Our starting design is a nanobody of 113 residues, docked against a GNAT-family acetyltransferase.

Here is the target: MKKPLIKVPFAFFIRDDTEQIIAGCSGSVMYGSIYTDLLWVHSDYRGKGFGRQLMEKVHDYGREMHCKIATVATMNFQKAKVFYEKLGYKCDLVRPGYVDGATCMFLKKVL

And here is the nanobody: DVQLQASGGGSVQAGGSLRLSCVASQNILDTYGVGWYRQVPGSQRERVALIFSDSTYYAGSVEGRFTISRDNAKNSIYLQMNNLKPEDSAVYYCRAFGVYDYWGQGTQVTVSS

Backbone model:
């Protein structure tokens, strides 16, 4: 299996019934990893499964691209850890030393 | 891959009723938008009735006569069409839309005067 020679970007969106974008995600594939850089859901649509739906497509795409893992990095104050853990991610590194005592949590899912 | 199978079309006289059904091959209907579109040959496909999140849309020409519903346990979407008119004659397509976009093959509805 050939690995990508360069970083391959992706972006996925969910549109409502009037074709307005209400949620999206973006990131890249490199070295057998699919990394999600941004995941957002419009505030009127939170708590309704749209984030999970986007990440399911990220995982589908990662498998199509022959990735071994899916990864994200999230700051502790963003409260996203439980969301990713429910999707099968596990935190394998916490980097301290950010402003105001913040930490960055690095999470990984085996695909 | 998800596939949508539409059925329930047919011929009726004006004033009659039909119920269209659309069955999804996988359980996606609880988070996807769902709906029915129709197309007359030579025209663009038009929105008839949609459910997205907590909102329901009906085209003005069908409001009060058509009712969209879904049964997530049966992976099914329905369109109850009452008081049918000849101008409702079309191929009706079901759709499920979210991060992916799925369309059924269509079912013909023909309303004779």
């Amino acid at each position: 299996m050939k690995k990508p020679l360069i970083k391959v970007p992706f972006a996925f969106f969910i549109r409502d019934d009037t074709e307005q974008i209400i949620a999206g995600c973006s990131g890249s594939v490199m070295y057998g990893s699919i990394y999600t850089d941004l995941l957002w859901v419009h505030s009127d649509y939170r708590g309704k499964g749209f984030g999970r739906q986007l990440m399911e497509k990220v995982h589908d795409y990662g498998r199509e691209m022959h990735c071994k893992i899916a990864t994200v990095a999230t700051m502790n104050f963003q409260k996203a850890k439980v969301f990713y853990e429910k999707l099968g991610y596990k935190c394998d590194l916490v980097r301290p030393g950010y402003v105001d005592g913040a930490t960055c949590m690095f999470l990984k899912k085996v695909l | 891959d998800v596939q949508l199978q539409a059925s329930g079309g047919g011929s009726v006289q004006a004033g009659g009723s039909l119920r269209l059904s659309c069955v999804a091959s996988q359980n996606i209907l609880d988070t996807y938008g769902v709906g029915w579109y129709r197309q007359v040959p030579g025209s663009q496909r038009e929105r008839v009735a949609l459910i997205f999140s907590d909102s329901t849309y009906y085209a003005g020409s069908v409001e009060g006569r058509f009712t969209i519903s879904r049964d997530n346990a049966k992976n099914s979407i329905y369109l109850q069409m009452n008081n049918l008119k000849p101008e409702d004659s079309a191929v009706y397509y079901c759709r499920a839309f979210g991060v992916y976009d799925y369309w059924g093959q269509g079912t013909q509805v023909t309303v004779s005067s």

We number straight along each chain, without an antibody scheme. Nothing here comes from an assay: the structures and the effects on binding are all a model's predictions.

The nanobody's CDR3 places Val99 between a target strand and helix, with Tyr100 further along that helix. In CDR1, Thr31 and Tyr32 meet the helix at Gln53. In CDR2, Phe52 lies across a mixed patch that includes the target's Ile22, Tyr45 and Phe50, while Ser53 and Asp54 engage the target's Lys48. The binder's Arg47, Leu50 and Phe97 gather around Asp17 in a target loop, and its Arg95 forms a salt bridge with nearby Glu19.

Each round makes one or more swaps in the parent, meaning the best design so far, and is compared with it.

## Round 1: F97M

We begin in CDR3, where F97M replaces a ring that rests on the target's Asp17. The swap is predicted to weaken binding sharply, and the model cannot place the nanobody reliably. A flexible methionine probably supports this loop less well than a flat aromatic face.

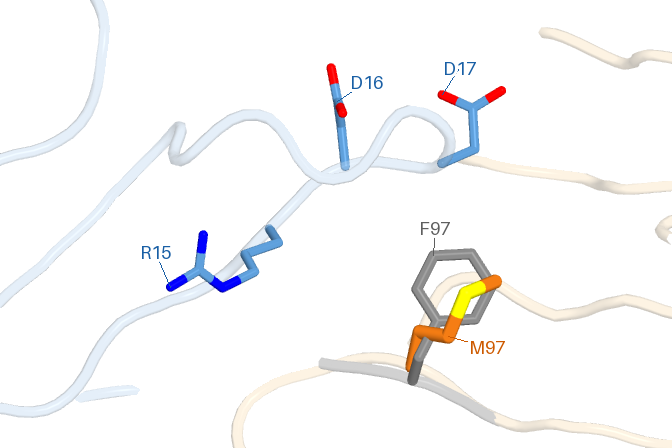
F97M, overlaid on the parent's pose near the target's Arg15, Asp16 and Asp17, with the old side chain gray, the new one orange and target residues blue. These views use one predicted model apiece and draw its polar contacts as dashes; some don't hold up in repeat predictions, and the text doesn't count them.

## Round 2: T31M/Y32F

T31M/Y32F changes CDR1 beside the target's Gln53, which hydrogen-bonds to Thr31's backbone and lies against Tyr32. The pair is expected to reduce affinity. Those interactions survive, and Met31 adds packing against the target's Arg52 and Gln53, so the contacts do not explain the loss.

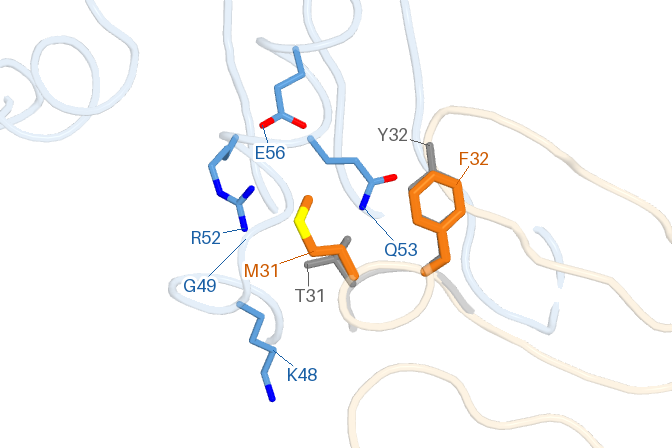
T31M/Y32F beside the target's Arg52, Gln53 and Glu56.

## Round 3: V99H

Next comes V99H. The binder's Val99 nestles against the target's Ile14, Gln53, Leu54 and Lys57, with backbone hydrogen bonds to Gln53 and Lys57. A large drop in affinity is predicted, and no dependable binding mode emerges. A polar ring is likely a poor match for the snug, greasy space beside Ile14 and Leu54.

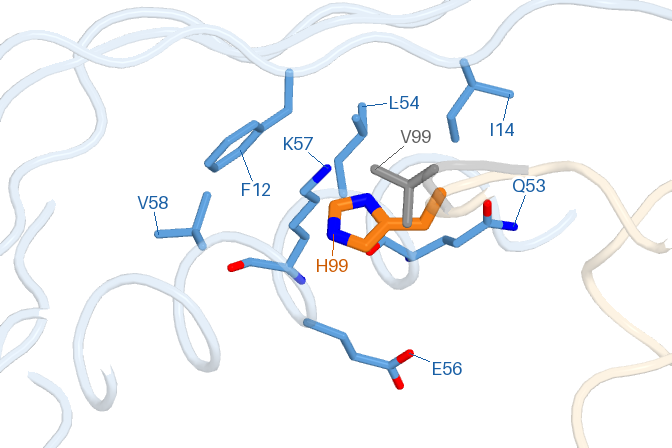
V99H, superimposed on the parent's pose among the target's Ile14, Gln53, Leu54 and Lys57.

## Round 4: L50F

In CDR2, L50F puts a ring where leucine touches the target's Asp17. This is expected to reduce affinity greatly, leaving the complex uncertain. Several binder side chains already surround Asp17, and there may be no room for a bulkier one.

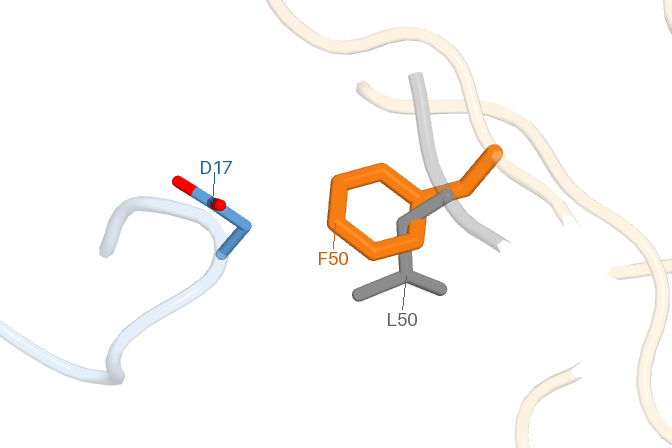
L50F next to the target's Asp17.

## Round 5: T31S/S53Y

T31S/S53Y trims Thr31, whose backbone bonds to the target's Gln53, and enlarges Ser53, which hydrogen-bonds to the target's Lys48. Predicted binding is much weaker, with no trustworthy pose to inspect. Tyrosine may be too long to reproduce serine's bond, though we cannot separate the two swaps.

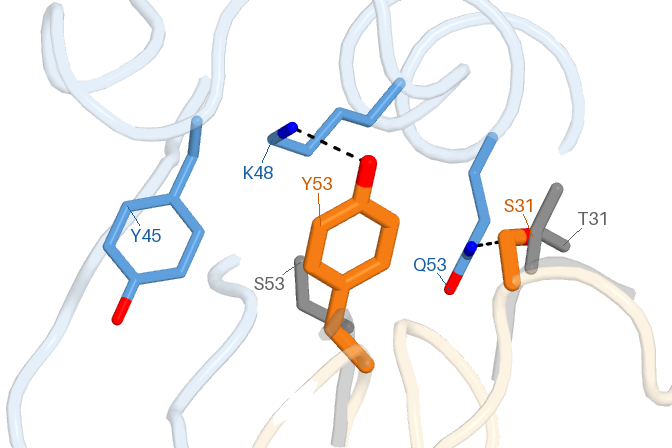
T31S/S53Y with the target's Tyr45, Lys48 and Gln53.

## Round 6: G98I

The binder's Gly98 only grazes the target's Phe13, Ile14 and Gln53, and G98I gives it a branched side chain. The model predicts a steep loss of affinity and finds no convincing placement. Glycine may let CDR3 approach closely, or adopt a turn that isoleucine resists.

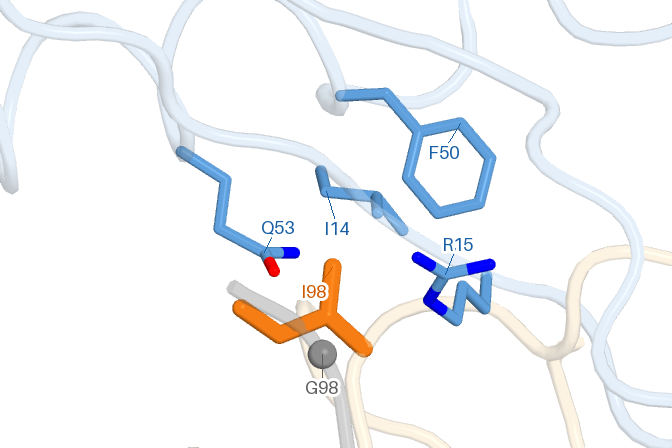
G98I, set onto the parent's pose by the target's Ile14, Arg15, Phe50 and Gln53.

## Round 7: V99R

V99R brings a long, charged side chain to valine's seat between the target's Ile14 and its helix. It is predicted to weaken binding severely, and the docking becomes unreliable. Arginine would probably have to bury its charge in a cramped site close to the target's own positive Lys57.

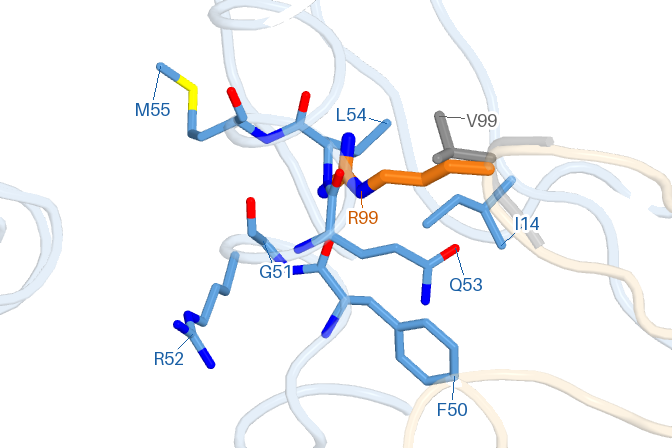
V99R, overlaid on the parent's pose near the target's Ile14, Phe50, Gln53 and Leu54.

## Round 8: V99I

V99I adds a single carbon to the valine lying against the target's Ile14, Gln53, Leu54 and Lys57. We expect this to reduce affinity. Ile99 stays in place but loses the packing on Leu54 and the backbone bond to Lys57, while the binder's Phe52 lets go of the target's Arg15. The site appears selective for size as well as chemistry. The starting design is still the parent.

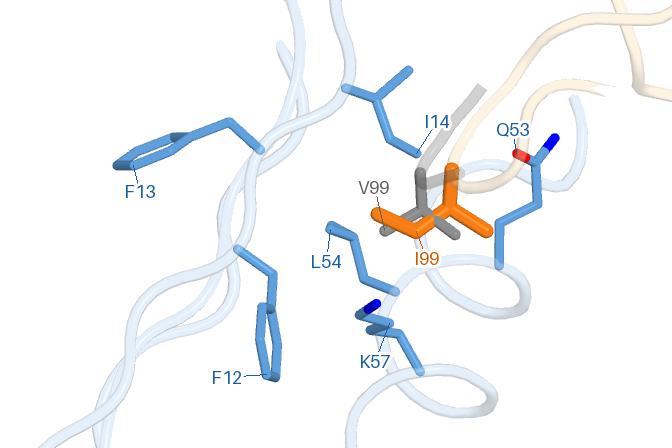
V99I among the target's Ile14, Gln53, Leu54 and Lys57.

## Round 9: G33W/S55T

G33W/S55T alters a CDR1 glycine and a CDR2 serine, neither in regular contact with the target. Together they are predicted to weaken binding. Thr55 remains uninvolved, while Trp33 reaches the target's Asp16, Asp17 and Tyr45. Meanwhile the binder's Phe52 leaves the target's Arg15, Asp16 and Asp17 and picks up Lys48. The new ring may simply displace one that was already well seated.

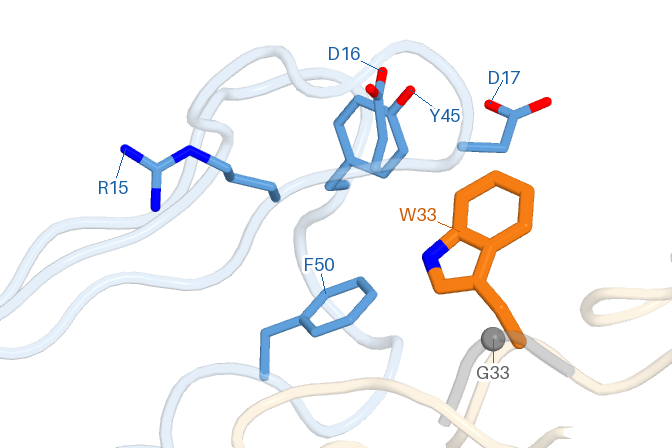
G33W near the target's Asp16, Asp17 and Tyr45.

## Round 10: Y100A

Y100A removes a CDR3 side chain that lies along the target's Lys57 and hydrogen-bonds to its Asp60. Affinity is expected to fall. Ala100 makes no lasting contact, and neighboring Val99 loses its backbone bond to Lys57. A new salt bridge from the binder's Asp30 to the target's Arg52 does not make up the difference, suggesting that tyrosine helps hold CDR3 against the helix.

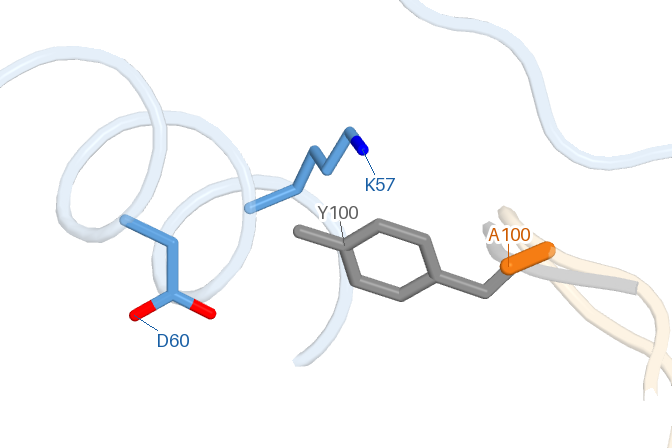
Y100A beside the target's Lys57 and Asp60.

## Round 11: Y32H/G98T

Y32H/G98T changes the tyrosine resting on the target's Gln53 and the glycine that skims Phe13, Ile14 and Gln53. The prediction is far weaker binding, without a settled complex. Another branched residue at position 98 could be the trouble, as in round 6, but histidine may contribute too.

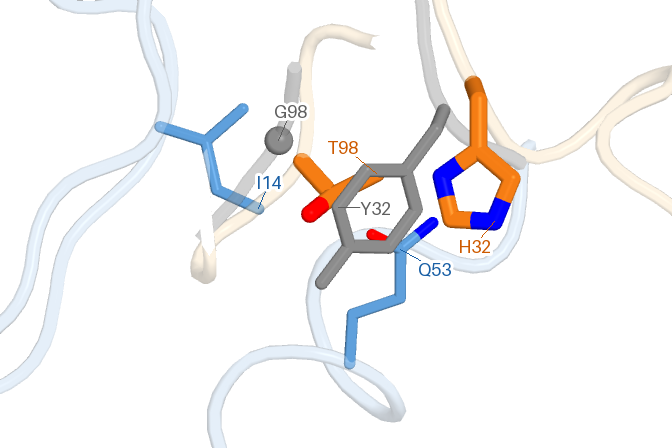
Y32H/G98T with the target's Ile14 and Gln53.

## Round 12: Y32P/Y100R

Y32P/Y100R replaces two binder tyrosines, Tyr32 on the target's Gln53 and Tyr100 on its Lys57 and Asp60. This combination is expected to reduce affinity drastically, and its pose is too uncertain to read. Proline could distort CDR1, and arginine could be repelled by Lys57 despite the nearby aspartate. Either might be responsible.

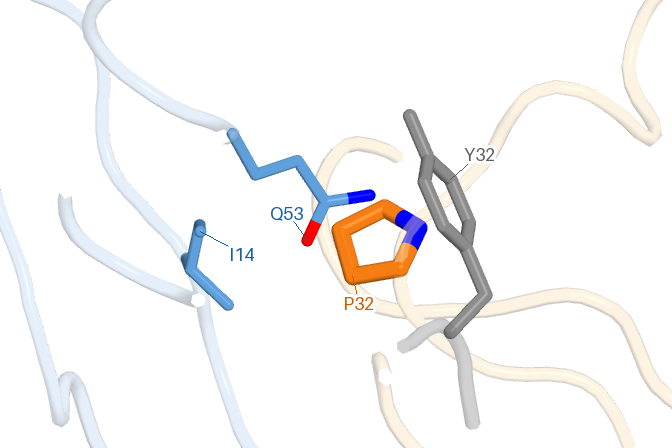
Y32P near the target's Ile14 and Gln53.

## Round 13: F97W

F97W enlarges the CDR3 ring that sits on the target's Asp17. The swap is predicted to strengthen binding. Trp97 packs against both Asp16 and Asp17 and hydrogen-bonds to the backbone of the target's Arg15, although the binder's Thr31 loses its backbone bond to Gln53 in this model. Tryptophan likely suits this polar surface because it keeps the flat face that methionine lacked and adds an NH donor. This variant becomes the parent.

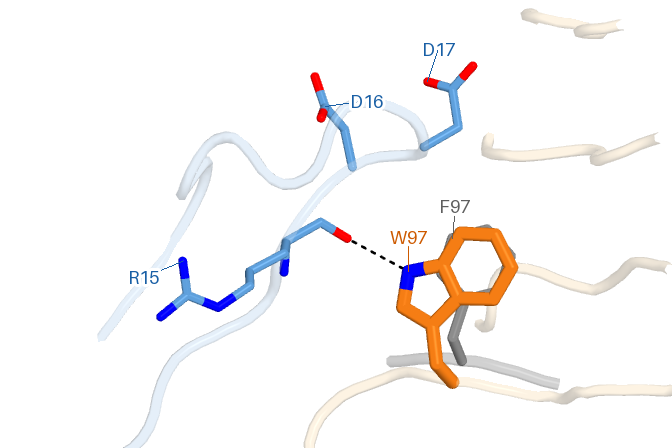
F97W against the target's Arg15, Asp16 and Asp17.

## Round 14: V99G

With Trp97 in place, V99G deletes the side chain tucked against the target's Ile14, Gln53, Leu54 and Lys57. Predicted affinity falls a long way, and no credible pose remains. Glycine presumably leaves a cavity and loosens the loop. Alongside the larger replacements, this points to a site closely fitted to valine.

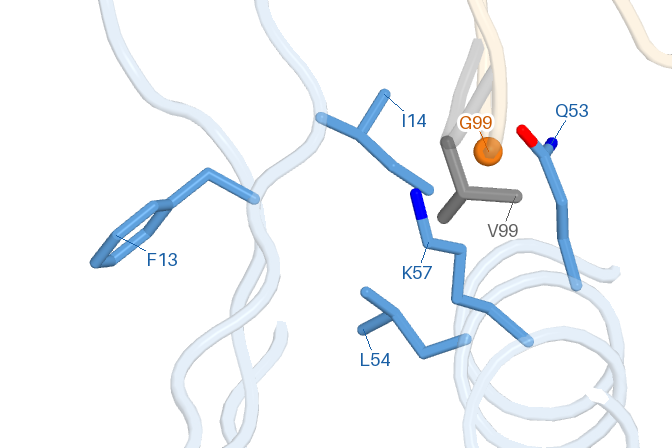
V99G, superimposed on the parent's pose by the target's Ile14, Gln53, Leu54 and Lys57.

## Round 15: L50N/Y57K

L50N/Y57K changes two CDR2 residues at the target's Asp17: Leu50 leans on it, and Tyr57 just brushes it. The pair is expected to enhance affinity. Asn50 hardly reaches Asp17, but the binder's new Lys57 packs against it and forms a salt bridge. Framework Arg47 trades its bond to the Asp17 backbone for a salt bridge too, while the binder's Arg95 loses its pairing with Glu19.

Positive charge around this acidic side chain is a plausible explanation, though neither swap is tested alone. Both join Trp97 in the new parent.

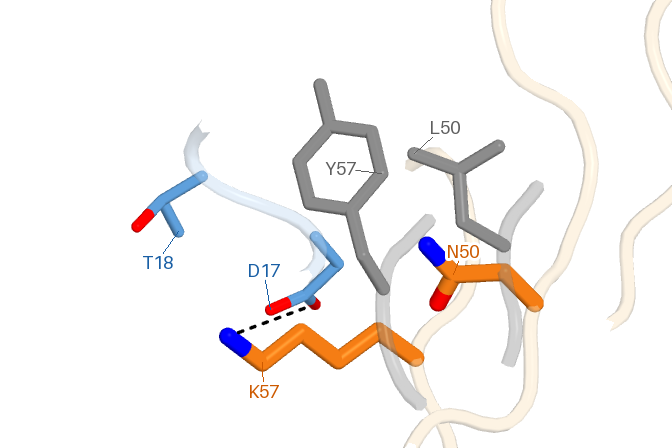
L50N/Y57K beside the target's Asp17 and Thr18.

## Round 16: T31F/F52V

T31F/F52V enlarges Thr31, whose backbone again bonds to the target's Gln53 in this parent, and shrinks Phe52, which covers the target's Arg15, Asp16, Ile22, Tyr45 and Phe50. It is predicted to weaken binding greatly, and the model offers no firm arrangement. Valine probably cannot span that patch, though the ring at position 31 may also interfere. The parent stands.

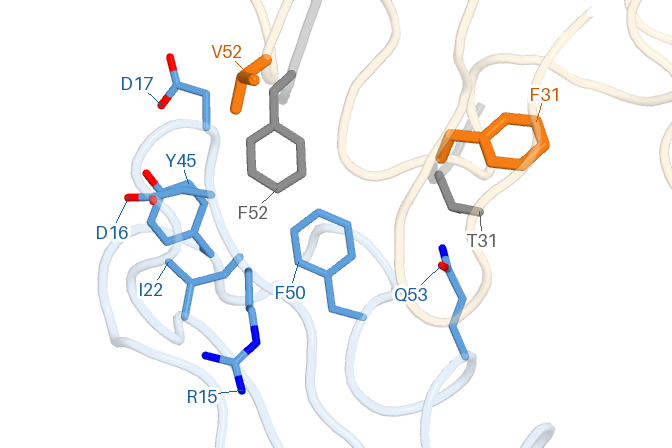
T31F/F52V with the target's Arg15, Asp16, Ile22, Tyr45, Phe50 and Gln53.

## What this target wants

The best design overall comes from round 15 and carries L50N/Y57K/F97W. It is predicted to bind much more strongly than the starting design, with a confidently modelled interface.

Its sequence is: DVQLQASGGGSVQAGGSLRLSCVASQNILDTYGVGWYRQVPGSQRERVANIFSDSTKYAGSVEGRFTISRDNAKNSIYLQMNNLKPEDSAVYYCRAWGVYDYWGQGTQVTVSS

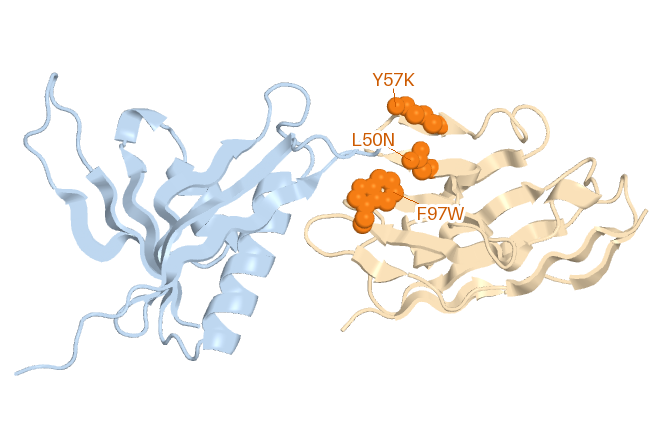
The whole final complex, with the target pale blue, the binder pale orange and the side chains that differ from the start as orange spheres.

The predictions favor a closely fitted CDR3. Position 97 does best with tryptophan, whose ring covers the target's Asp17 and donates a hydrogen bond to the Arg15 backbone. Position 98 favors glycine, and 99 favors valine between the target's Ile14 and Leu54. Tyrosine at 100 supplies a ring for the target's Lys57 and a hydroxyl for its Asp60.

Around the target's Asp17, the predictions favor positive partners, here the binder's Arg47 and Lys57, accompanied by a modest asparagine at 50. They also support keeping the binder's aromatic Phe52 over Ile22, Tyr45 and Phe50, its polar Ser53 and acidic Asp54 at Lys48, and its Thr31 and Tyr32 at Gln53. That evidence is softer, since those positions change only in pairs or, for Asp54, not at all.

What the predictions discourage is added bulk at binder positions 50 and 98, any of the tested departures from valine at 99, giving up the rings at 97 and 100, and new contacts that come at the cost of well-seated ones.